Engineer: The surface this minibinder covers is a stretch of strands, with neighboring helices and loops, on an archaeal DUF424 domain-containing protein.

The target sequence is: MKVHESEKSVVVALCDKGLIGKVLEEGDIVLDLKNYAYFYKGKEVGEAEAKAAIGCATSLNLVGIKSVALGEKLGWVKKRDVRKIGGVPHAQAYII

The starting binder is: MSRIRRVAERIARELDAEEVVDEDGNAVVIFDREPPLAVVVSPDGRIRLYYDGNEIFSGVLFEGEGDFIFSFIETFRSLRVKNAPRYPRRQ

A model of the two together, with the target as the first chain:
């Protein structure tokens, strides 16, 4: 989990542990977790710590089965908002 | 200007998109036409990225006090099409 803070934003980027450093592909579509590892890679956290960070977020970026399931559980995203690349779900939410 | 139009225009400015149009109540950010590459911002609280008729990105929008742009840009750039140009092109 990585938290990116600025004056007007708190970005929580949450990615399942085994996915960081991978380039996920399906057809012509790519999700690049290797070159963008810096966006997701930070502290390894359990569900309780992730929930606390998400409670302060102004945006949420989720990659992986566990990460997306937490975003759904906390009411940030719905199943219709989830897309998969190479069988890996991802979803996003933004306060605007 | 509507909130969804303001979201779309911010995206277009930051990613140097070609234009923003209104279509069926949505604000559409056009990056390319052959094949089509566009972001659709909807009044029902969704933001979606389409490439060649396929929805490759979906996100949820909530009204509030936040700056979404860094988060969106990082996701947009990490989620791309093979052999397509990267945006903004002027880098």
């Amino acid at each position: 989990m990585k938290v990116h803070e600025s004056e007007k934003s708190v970005v929580v980027a949450l990615c399942d542990k085994g996915l960081i450093g991978k380039v996920l592909e399906e057809g012509d579509i790519v999700l690049d977790l290797k070159n963008y590892a810096y966006f997701y890679k930070g502290k390894e956290v359990g569900e309780a710590e992730a929930k606390a960070a998400i409670g302060c977020a102004t945006s949420l970026n989720l990659v992986g089965i566990k990460s997306v399931a937490l975003g759904e559980k906390l009411g940030w995203v719905k199943k219709r908002d989830v897309r998969k690349i190479g069988g890996v779900p991802h979803a996003q939410a933004y306060i605007i | 200007m509507s909130r969804i139009r303001r979201v779309a225009e911010r995206i277009a400015r930051e990613l140097d998109a070609e234009e923003v149009v209104d279509e069926d109540g949505n604000a559409v950010v056009i990056f390319d036409r052959e094949p089509p590459l566009a972001v659709v911002v909807s009044p029902d609280g969704r933001i979606r990225l389409y490439y060649d008729g396929n929805e490759i990105f979906s996100g949820v929008l909530f009204e509030g006090e936040g700056d979404f742009i860094f988060s969106f840009i990082e996701t947009f750039r990490s989620l791309r099409v093979k052999n397509a140009p990267r945006y903004p092109r002027r880098q």

How do they meet?

Analyst: One binder strand pairs with the target's end strand, from Gln92 to Ile96, and another pairs along target Asp28 to Asp32. A binder helix covers target Tyr94, Tyr38 and Phe39. These structures, and every verdict on whether binding rises, falls or holds, are computed rather than measured.

Engineer: Each candidate is compared with the working design, initially the starting binder. Replaced residues are the binder's, and the partners they touch are the target's. What about Asp67→Glu, Phe70→Leu, Phe72→Met and Glu74→Tyr?

Analyst: Asp67 touches Lys8, Phe70 meets His4 and Phe39, Phe72 meets Tyr94, and Glu74 hydrogen-bonds to Tyr38. The calculation strongly disfavors this candidate. No reliable complex emerges, perhaps because two aromatic contacts are disturbed together.

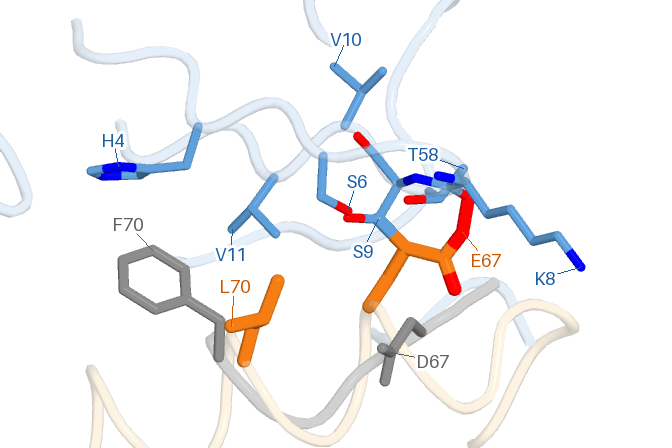
Asp67→Glu and Phe70→Leu near target His4 and Lys8, with old side chains gray, new ones orange and target residues blue. Throughout, dashed lines are the polar contacts of just the one model drawn; the text follows the consensus of the predictions, so the two can differ.

Engineer: And Val7→Met, Ile47→Glu, Val60→Leu and Glu74→Ile?

Analyst: Val7 touches Ile96, Ile47 touches Tyr94, Val60 nestles among Val77, Asp81 and Ala93, and Glu74 covers Tyr38 and Phe39. This set is heavily disfavored. Its placement is uncertain, but burying a charge beside target Tyr94 could be costly.

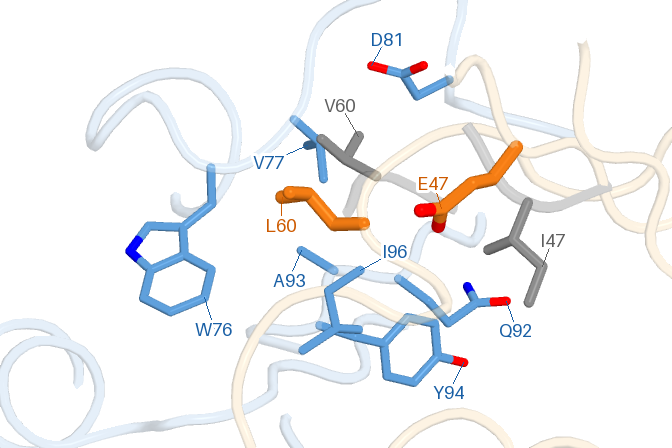
Val60→Leu and Ile47→Glu, overlaid on the working design's pose, near target Val77 and Tyr94.

Engineer: What happens with Phe57→Leu, Gly59→Tyr and Val81→Ser?

Analyst: All lie in strands: Phe57 rests against Gln92 and Tyr94, Gly59 grazes Gln92, and Val81 brushes Asp28 and Ile29. The candidate is strongly disfavored and lacks a dependable pose. Tyrosine may need more room than glycine leaves.

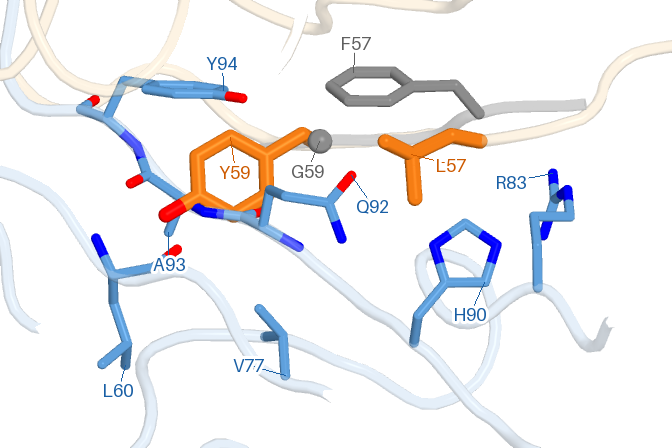
Phe57→Leu and Gly59→Tyr, overlaid on the working design's pose, near target Gln92 and Tyr94.

Engineer: How about Ser71→Ala, Ser78→Ala and Leu79→Val?

Analyst: Helical Ser71 hydrogen-bonds to Ser59 and Asn61, Ser78 meets Asp32 and Tyr36, and Leu79 contacts Leu31, Ile85 and His90. The calculation is about neutral, so the working design stays. Ala71 retains packing against Val11 and Tyr94, Ala78 keeps both partners, and Val79 keeps Ile85. Binder Phe57 loses its packing, while binder Thr75 gains a hydrogen bond to Tyr94. The serine hydroxyls appear dispensable.

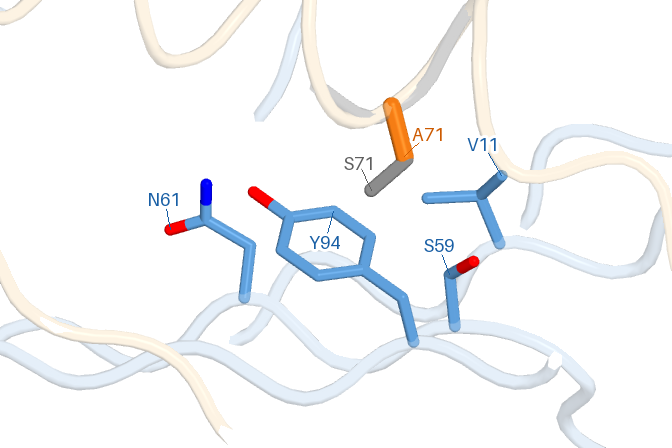
Ser71→Ala beside target Val11, Ser59, Asn61 and Tyr94.

Engineer: And Ser58→Asp, Phe68→Gly and Phe70→Trp?

Analyst: Ser58 lies against Asp81 and Arg83, Phe68 against Tyr94 and Ile96, and Phe70 against His4 and Phe39. These are disfavored by a wide margin, with no trustworthy arrangement. Glycine removes a ring and may loosen the helix, while aspartate could repel target Asp81.

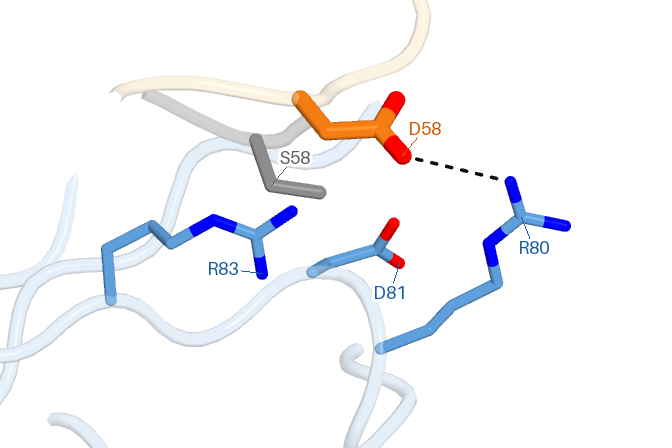
Ser58→Asp beside target Arg80, Asp81 and Arg83.

Engineer: What of Val7→Met, Gly64→Lys, Phe68→His and Arg80→Gln?

Analyst: Val7, Gly64 and Phe68 all contact Ile96, the glycine through its backbone. Binder Arg80 forms a salt bridge with Asp32. The calculation strongly disfavors the combination and cannot place it confidently. Both paired strands may lose support.

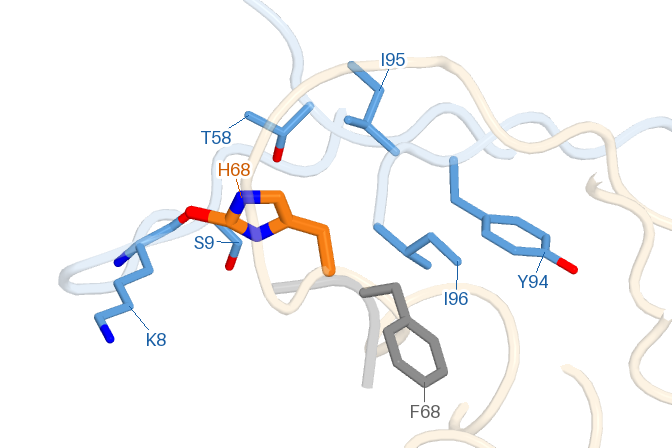
Phe68→His near target Tyr94 and Ile96.

Engineer: How do Glu55→Phe, Gly59→Asp, Phe68→Gly and Phe72→Leu fare?

Analyst: Glu55 pairs with Arg83, Gly59 skims Gln92, and both phenylalanines press on Tyr94. This candidate is heavily disfavored. Its geometry is unresolved, though stripping rings from around target Tyr94 is a plausible cause.

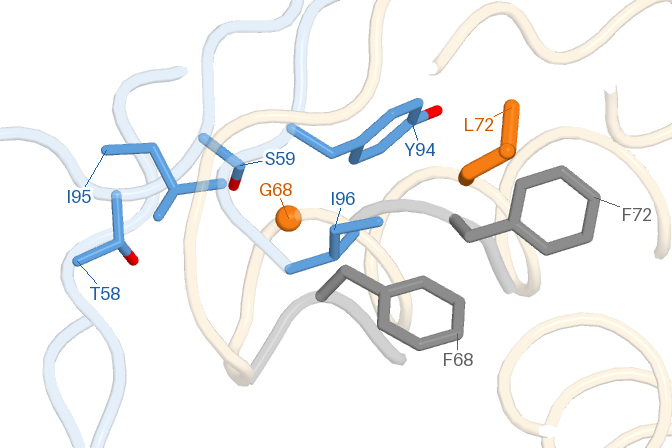
Phe68→Gly and Phe72→Leu, overlaid on the working design's pose, near target Tyr94 and Ile96.

Engineer: And Ile47→Trp, Arg77→Ile, Ser78→Asn and Lys82→Glu?

Analyst: Ile47 touches Tyr94, Arg77 and Ser78 touch Tyr36, and Lys82, in a loop, forms a salt bridge with Glu25. The set is strongly disfavored, and no convincing complex forms. Reversing the lysine's charge could repel target Glu25 and Asp28.

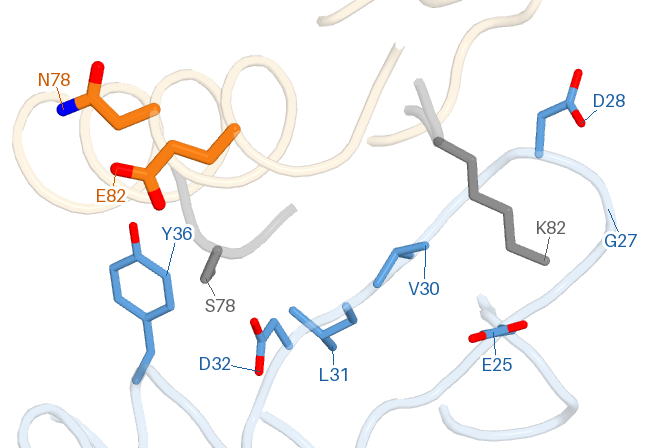
Lys82→Glu and Ser78→Asn, overlaid on the working design's pose, near target Glu25, Asp28 and Tyr36.

Engineer: What about Ile47→Val, Glu55→Arg, Phe57→Gln and Arg80→Gln?

Analyst: Ile47 and Phe57 flank Tyr94, while binder Glu55 and Arg80 pair with Arg83 and Asp32, respectively. The calculation disfavors this sharply. The pose is doubtful, possibly because neither salt bridge can survive.

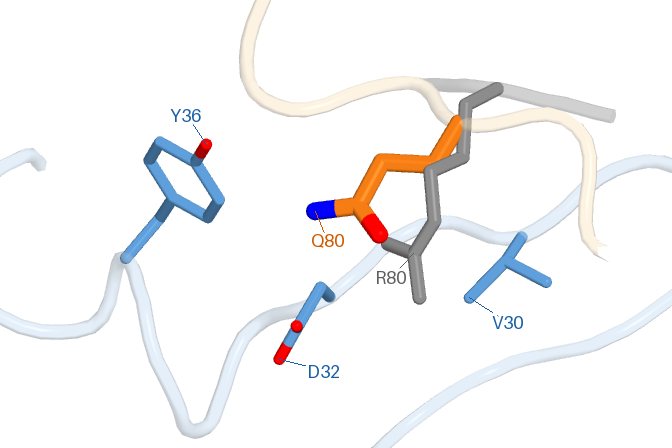
Binder Arg80→Gln near target Val30, Asp32 and Tyr36.

Engineer: And Phe62→Gln, Gly64→Ala, Phe68→Ile and Leu79→Phe?

Analyst: Phe62 lies on Trp76 and Ile95, Gly64 and Phe68 contact Ile96, and Leu79 sits among Leu31, Ile85 and His90. These are strongly disfavored, leaving no dependable placement. Several hydrophobic contacts are reshaped at once, so the cause is unclear.

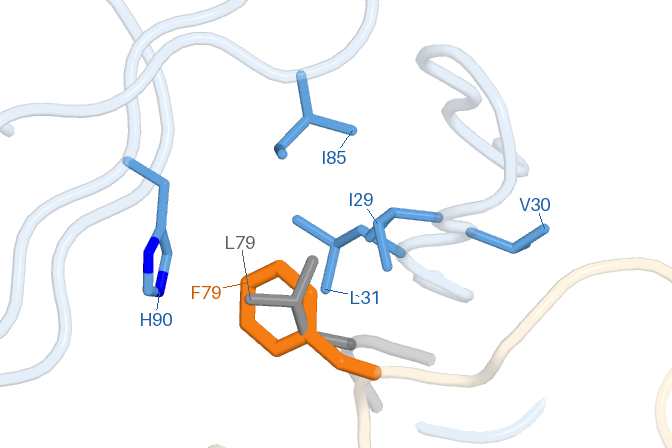
Leu79→Phe near target Leu31, Ile85 and His90.

Engineer: What comes of Asp44→Thr, Ile56→Val, Val60→Ala and Val81→Ala?

Analyst: Asp44 has no steady partner, Ile56 touches Ile29, Val60 meets Val77 and Ala93, and Val81 grazes Asp28 and Ile29. The calculation heavily disfavors them and finds no reliable pose. Trimming three strand side chains may leave too little packing.

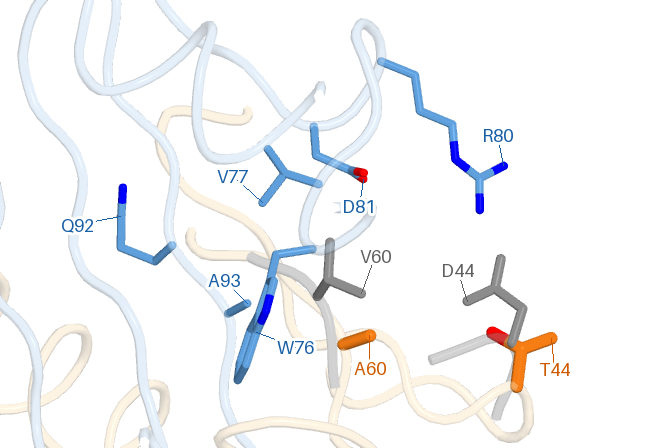
Val60→Ala and Asp44→Thr, overlaid on the working design's pose, near target Val77, Arg80 and Ala93.

Engineer: How about Gly66→Val, Ser71→Val and Glu74→Met?

Analyst: Gly66 skims Lys8 and Ile96, Ser71 faces Val11 and Tyr94, and Glu74 covers Tyr38 and Phe39. The candidate is strongly disfavored, with its docking uncertain. Branched valines might strain the binder's loop or crowd its helix against the target.

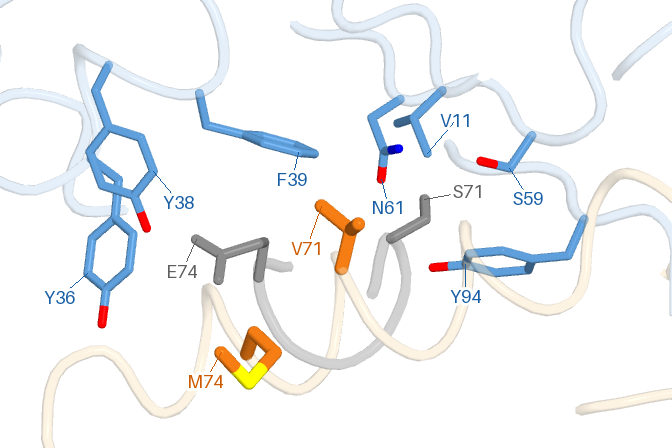
Ser71→Val and Glu74→Met, overlaid on the working design's pose, near target Val11, Tyr38 and Tyr94.

Engineer: And Arg3→Trp, Phe62→Leu, Arg77→His and Arg80→Thr?

Analyst: Arg3 touches Ile96, Phe62 meets Trp76 and Ile95, Arg77 touches Tyr36, and binder Arg80 holds Val30 and Asp32. This is disfavored by a large margin. No credible pose results, and the missing ring or salt bridge could each contribute.

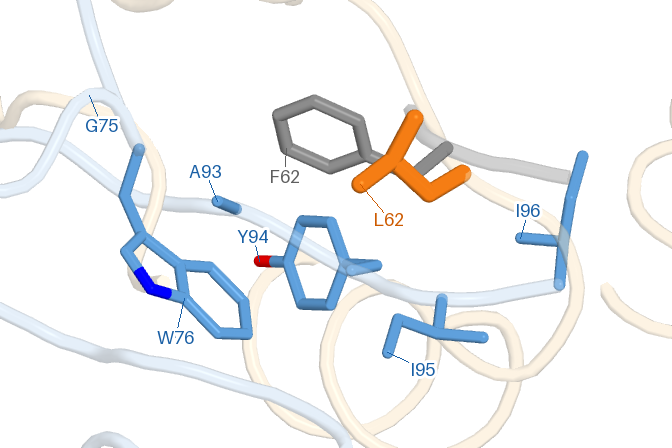
Phe62→Leu, overlaid on the working design's pose, near target Trp76 and Ile95.

Engineer: What of Arg46→Tyr, Ile56→Tyr, Glu65→Gln and Phe68→Lys?

Analyst: Arg46 pairs with Asp81, Ile56 touches Ile29, Glu65 brushes the target's tail, and Phe68 covers Tyr94 and Ile96. The calculation strongly disfavors the set, leaving the complex unresolved. Lysine probably suits that hydrophobic patch poorly.

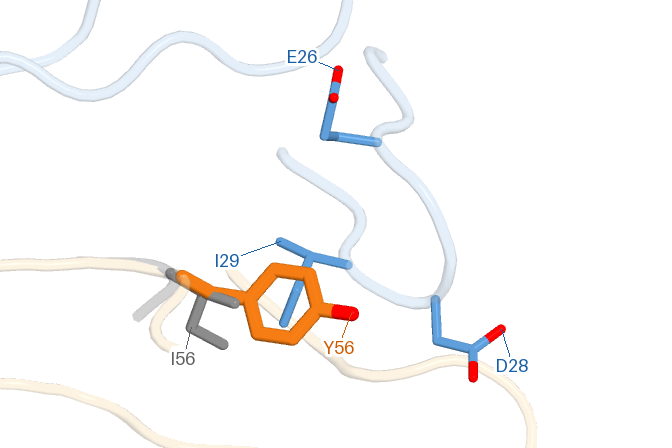
Ile56→Tyr near target Glu26, Asp28 and Ile29.

Engineer: And Gly59→Ala, Phe62→His and Leu79→Val?

Analyst: Gly59 grazes Gln92, Phe62 covers Trp76 and Ile95, and Leu79 meets Leu31, Ile85 and His90. The candidate is neither clearly favored nor disfavored, so the starting binder remains the working design. Ala59 now reaches Gln92 and Tyr94. His62 keeps the old packing and strand pairing and hydrogen-bonds to Trp76's backbone. These gains may offset losses, since Val79 keeps only Ile85 and binder Val7 and Phe57 give up some packing.

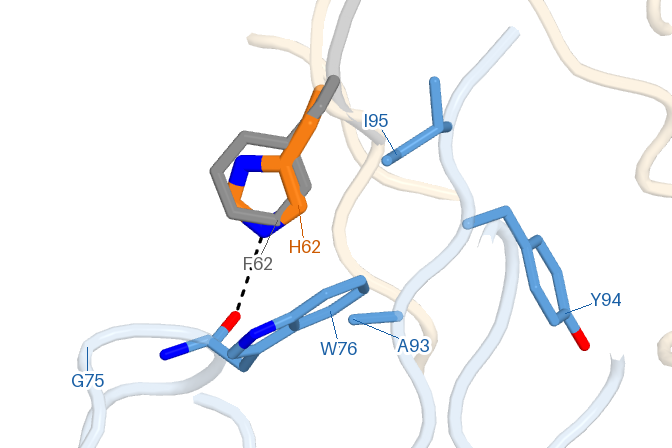
Phe62→His beside target Trp76 and Ile95.

Engineer: How do Val7→Leu, Glu55→Tyr, Phe57→Gly and Val60→Ala fare?

Analyst: Val7 touches Ile96, Glu55 pairs with Arg83, Phe57 meets Gln92 and Tyr94, and Val60 contacts Val77, Asp81 and Ala93. They are disfavored by the calculation. Leu7 keeps its partner, but Tyr55 loses the salt bridge, Gly57 has no steady contact, and Ala60 retains only backbone hydrogen bonds. Strand pairing seems to need side-chain support.

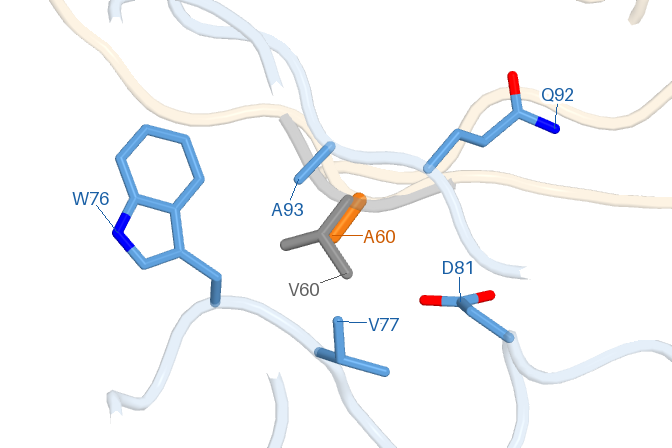
Val60→Ala near target Val77, Asp81 and Ala93.

Engineer: What about Asn54→Arg, Ser58→Arg, Glu74→Met and Arg77→Lys?

Analyst: On the strand, Asn54 has no steady partner and Ser58 meets Asp81 and Arg83. On the helix, Glu74 covers Tyr38 and Phe39, and Arg77 touches Tyr36. The calculation strongly favors this candidate, which becomes the working design.

Arg54 forms a salt bridge with Asp28. Arg58 lies against Asp81 and hydrogen-bonds to the backbone of target Arg80, despite the like charge of target Arg83 nearby. Met74 and Lys77 keep their predecessors' aromatic partners, while binder Phe57 loses its packing. Better charge pairing and an oilier side chain over the rings may explain the gain, though no replacement is isolated. Met74 also appears in an earlier, strongly disfavored set, so a group's verdict need not apply to each member.

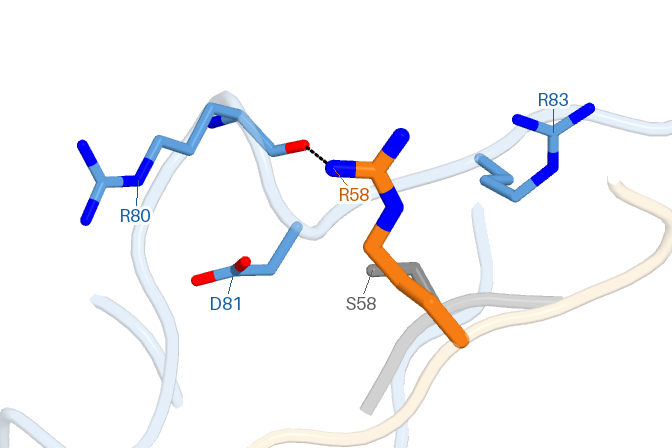
Ser58→Arg beside target Arg80, Asp81 and Arg83.

Engineer: And Gly59→Ala, Ser71→Ala and Leu79→Val?

Analyst: Gly59 skims Gln92 and Tyr94, Ser71 hydrogen-bonds to Ser59 and Asn61, and Leu79 contacts Leu31, Ile85 and His90. This set is favored, and all three carry forward. Ala59 settles against Gln92 and Tyr94, Ala71 rests on Val11 and Tyr94 with a backbone hydrogen bond to Asn61, and Val79 makes only glancing contact. Snug methyl groups around target Tyr94 may help. Each replacement also occurs in an earlier neutral candidate, so the benefit seems to depend on the combination or the background.

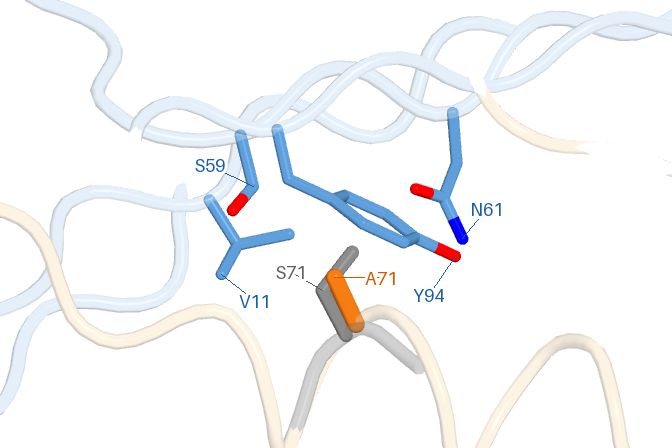
Ser71→Ala near target Val11, Asn61 and Tyr94.

Engineer: What happens with Ile47→Asn, Val60→Ser and Phe62→Ile?

Analyst: Ile47 touches Tyr94, Val60 meets Val77, Asp81 and Ala93, and Phe62 covers Trp76 and Ile95. The calculation strongly disfavors them, so the working design stands. Asn47 loses Tyr94, Ser60 gains a hydrogen bond to Asp81 but loses Val77, and Ile62 keeps the old contacts. The new polar bond apparently cannot repay the lost hydrophobic packing.

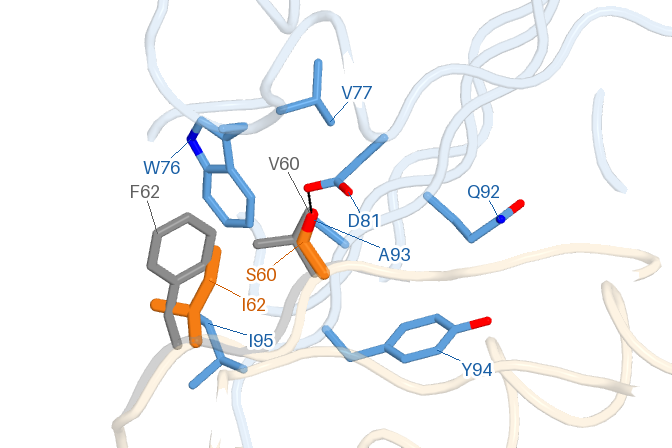
Val60→Ser and Phe62→Ile near target Trp76, Val77, Asp81 and Ile95.

Engineer: Which design comes out best overall?

Analyst: The one carrying Asn54→Arg, Ser58→Arg, Gly59→Ala, Ser71→Ala, Glu74→Met, Arg77→Lys and Leu79→Val. It is strongly favored over the start, and its interface is predicted with confidence.

Its sequence is: MSRIRRVAERIARELDAEEVVDEDGNAVVIFDREPPLAVVVSPDGRIRLYYDGREIFRAVLFEGEGDFIFAFIMTFKSVRVKNAPRYPRRQ

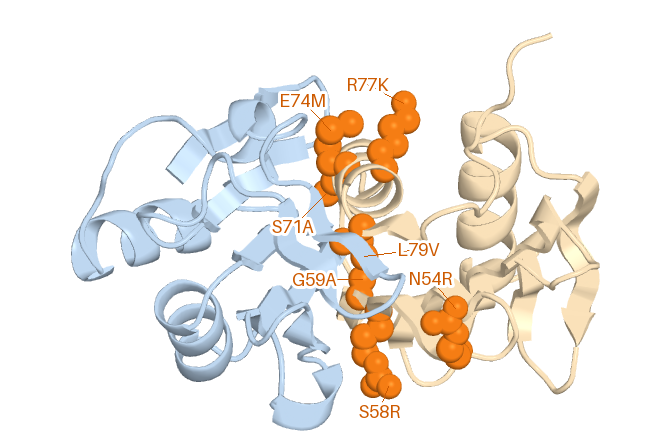
The whole final complex, with the target pale blue, the binder pale orange and side chains that differ from the start as orange spheres.

Engineer: What does this target want from a binder?

Analyst: The predictions favor backbone pairing along both target strands, backed by hydrophobic packing around target Tyr94 and Ile96 from binder Ile47, Leu61, Phe68 and Phe72. They favor valine at binder position 60 and a ring at 62, where histidine appears tolerated. Binder positions 59 and 71 seem to need small side chains such as alanine, and methionine at 74 suits target Tyr38 and Phe39.

Around that core, they favor complementary charges: binder Arg54, Arg58, Arg80 and Lys82 facing target Asp28, Asp81, Asp32 and Glu25, respectively, and binder Glu55 facing target Arg83.

Because the replacements come in groups, advice on single positions is inference. Still, the predictions argue against breaking those salt bridges, putting bulk at binder positions 59 or 71, making 47 or 60 smaller or polar, and giving up the phenylalanine at 68.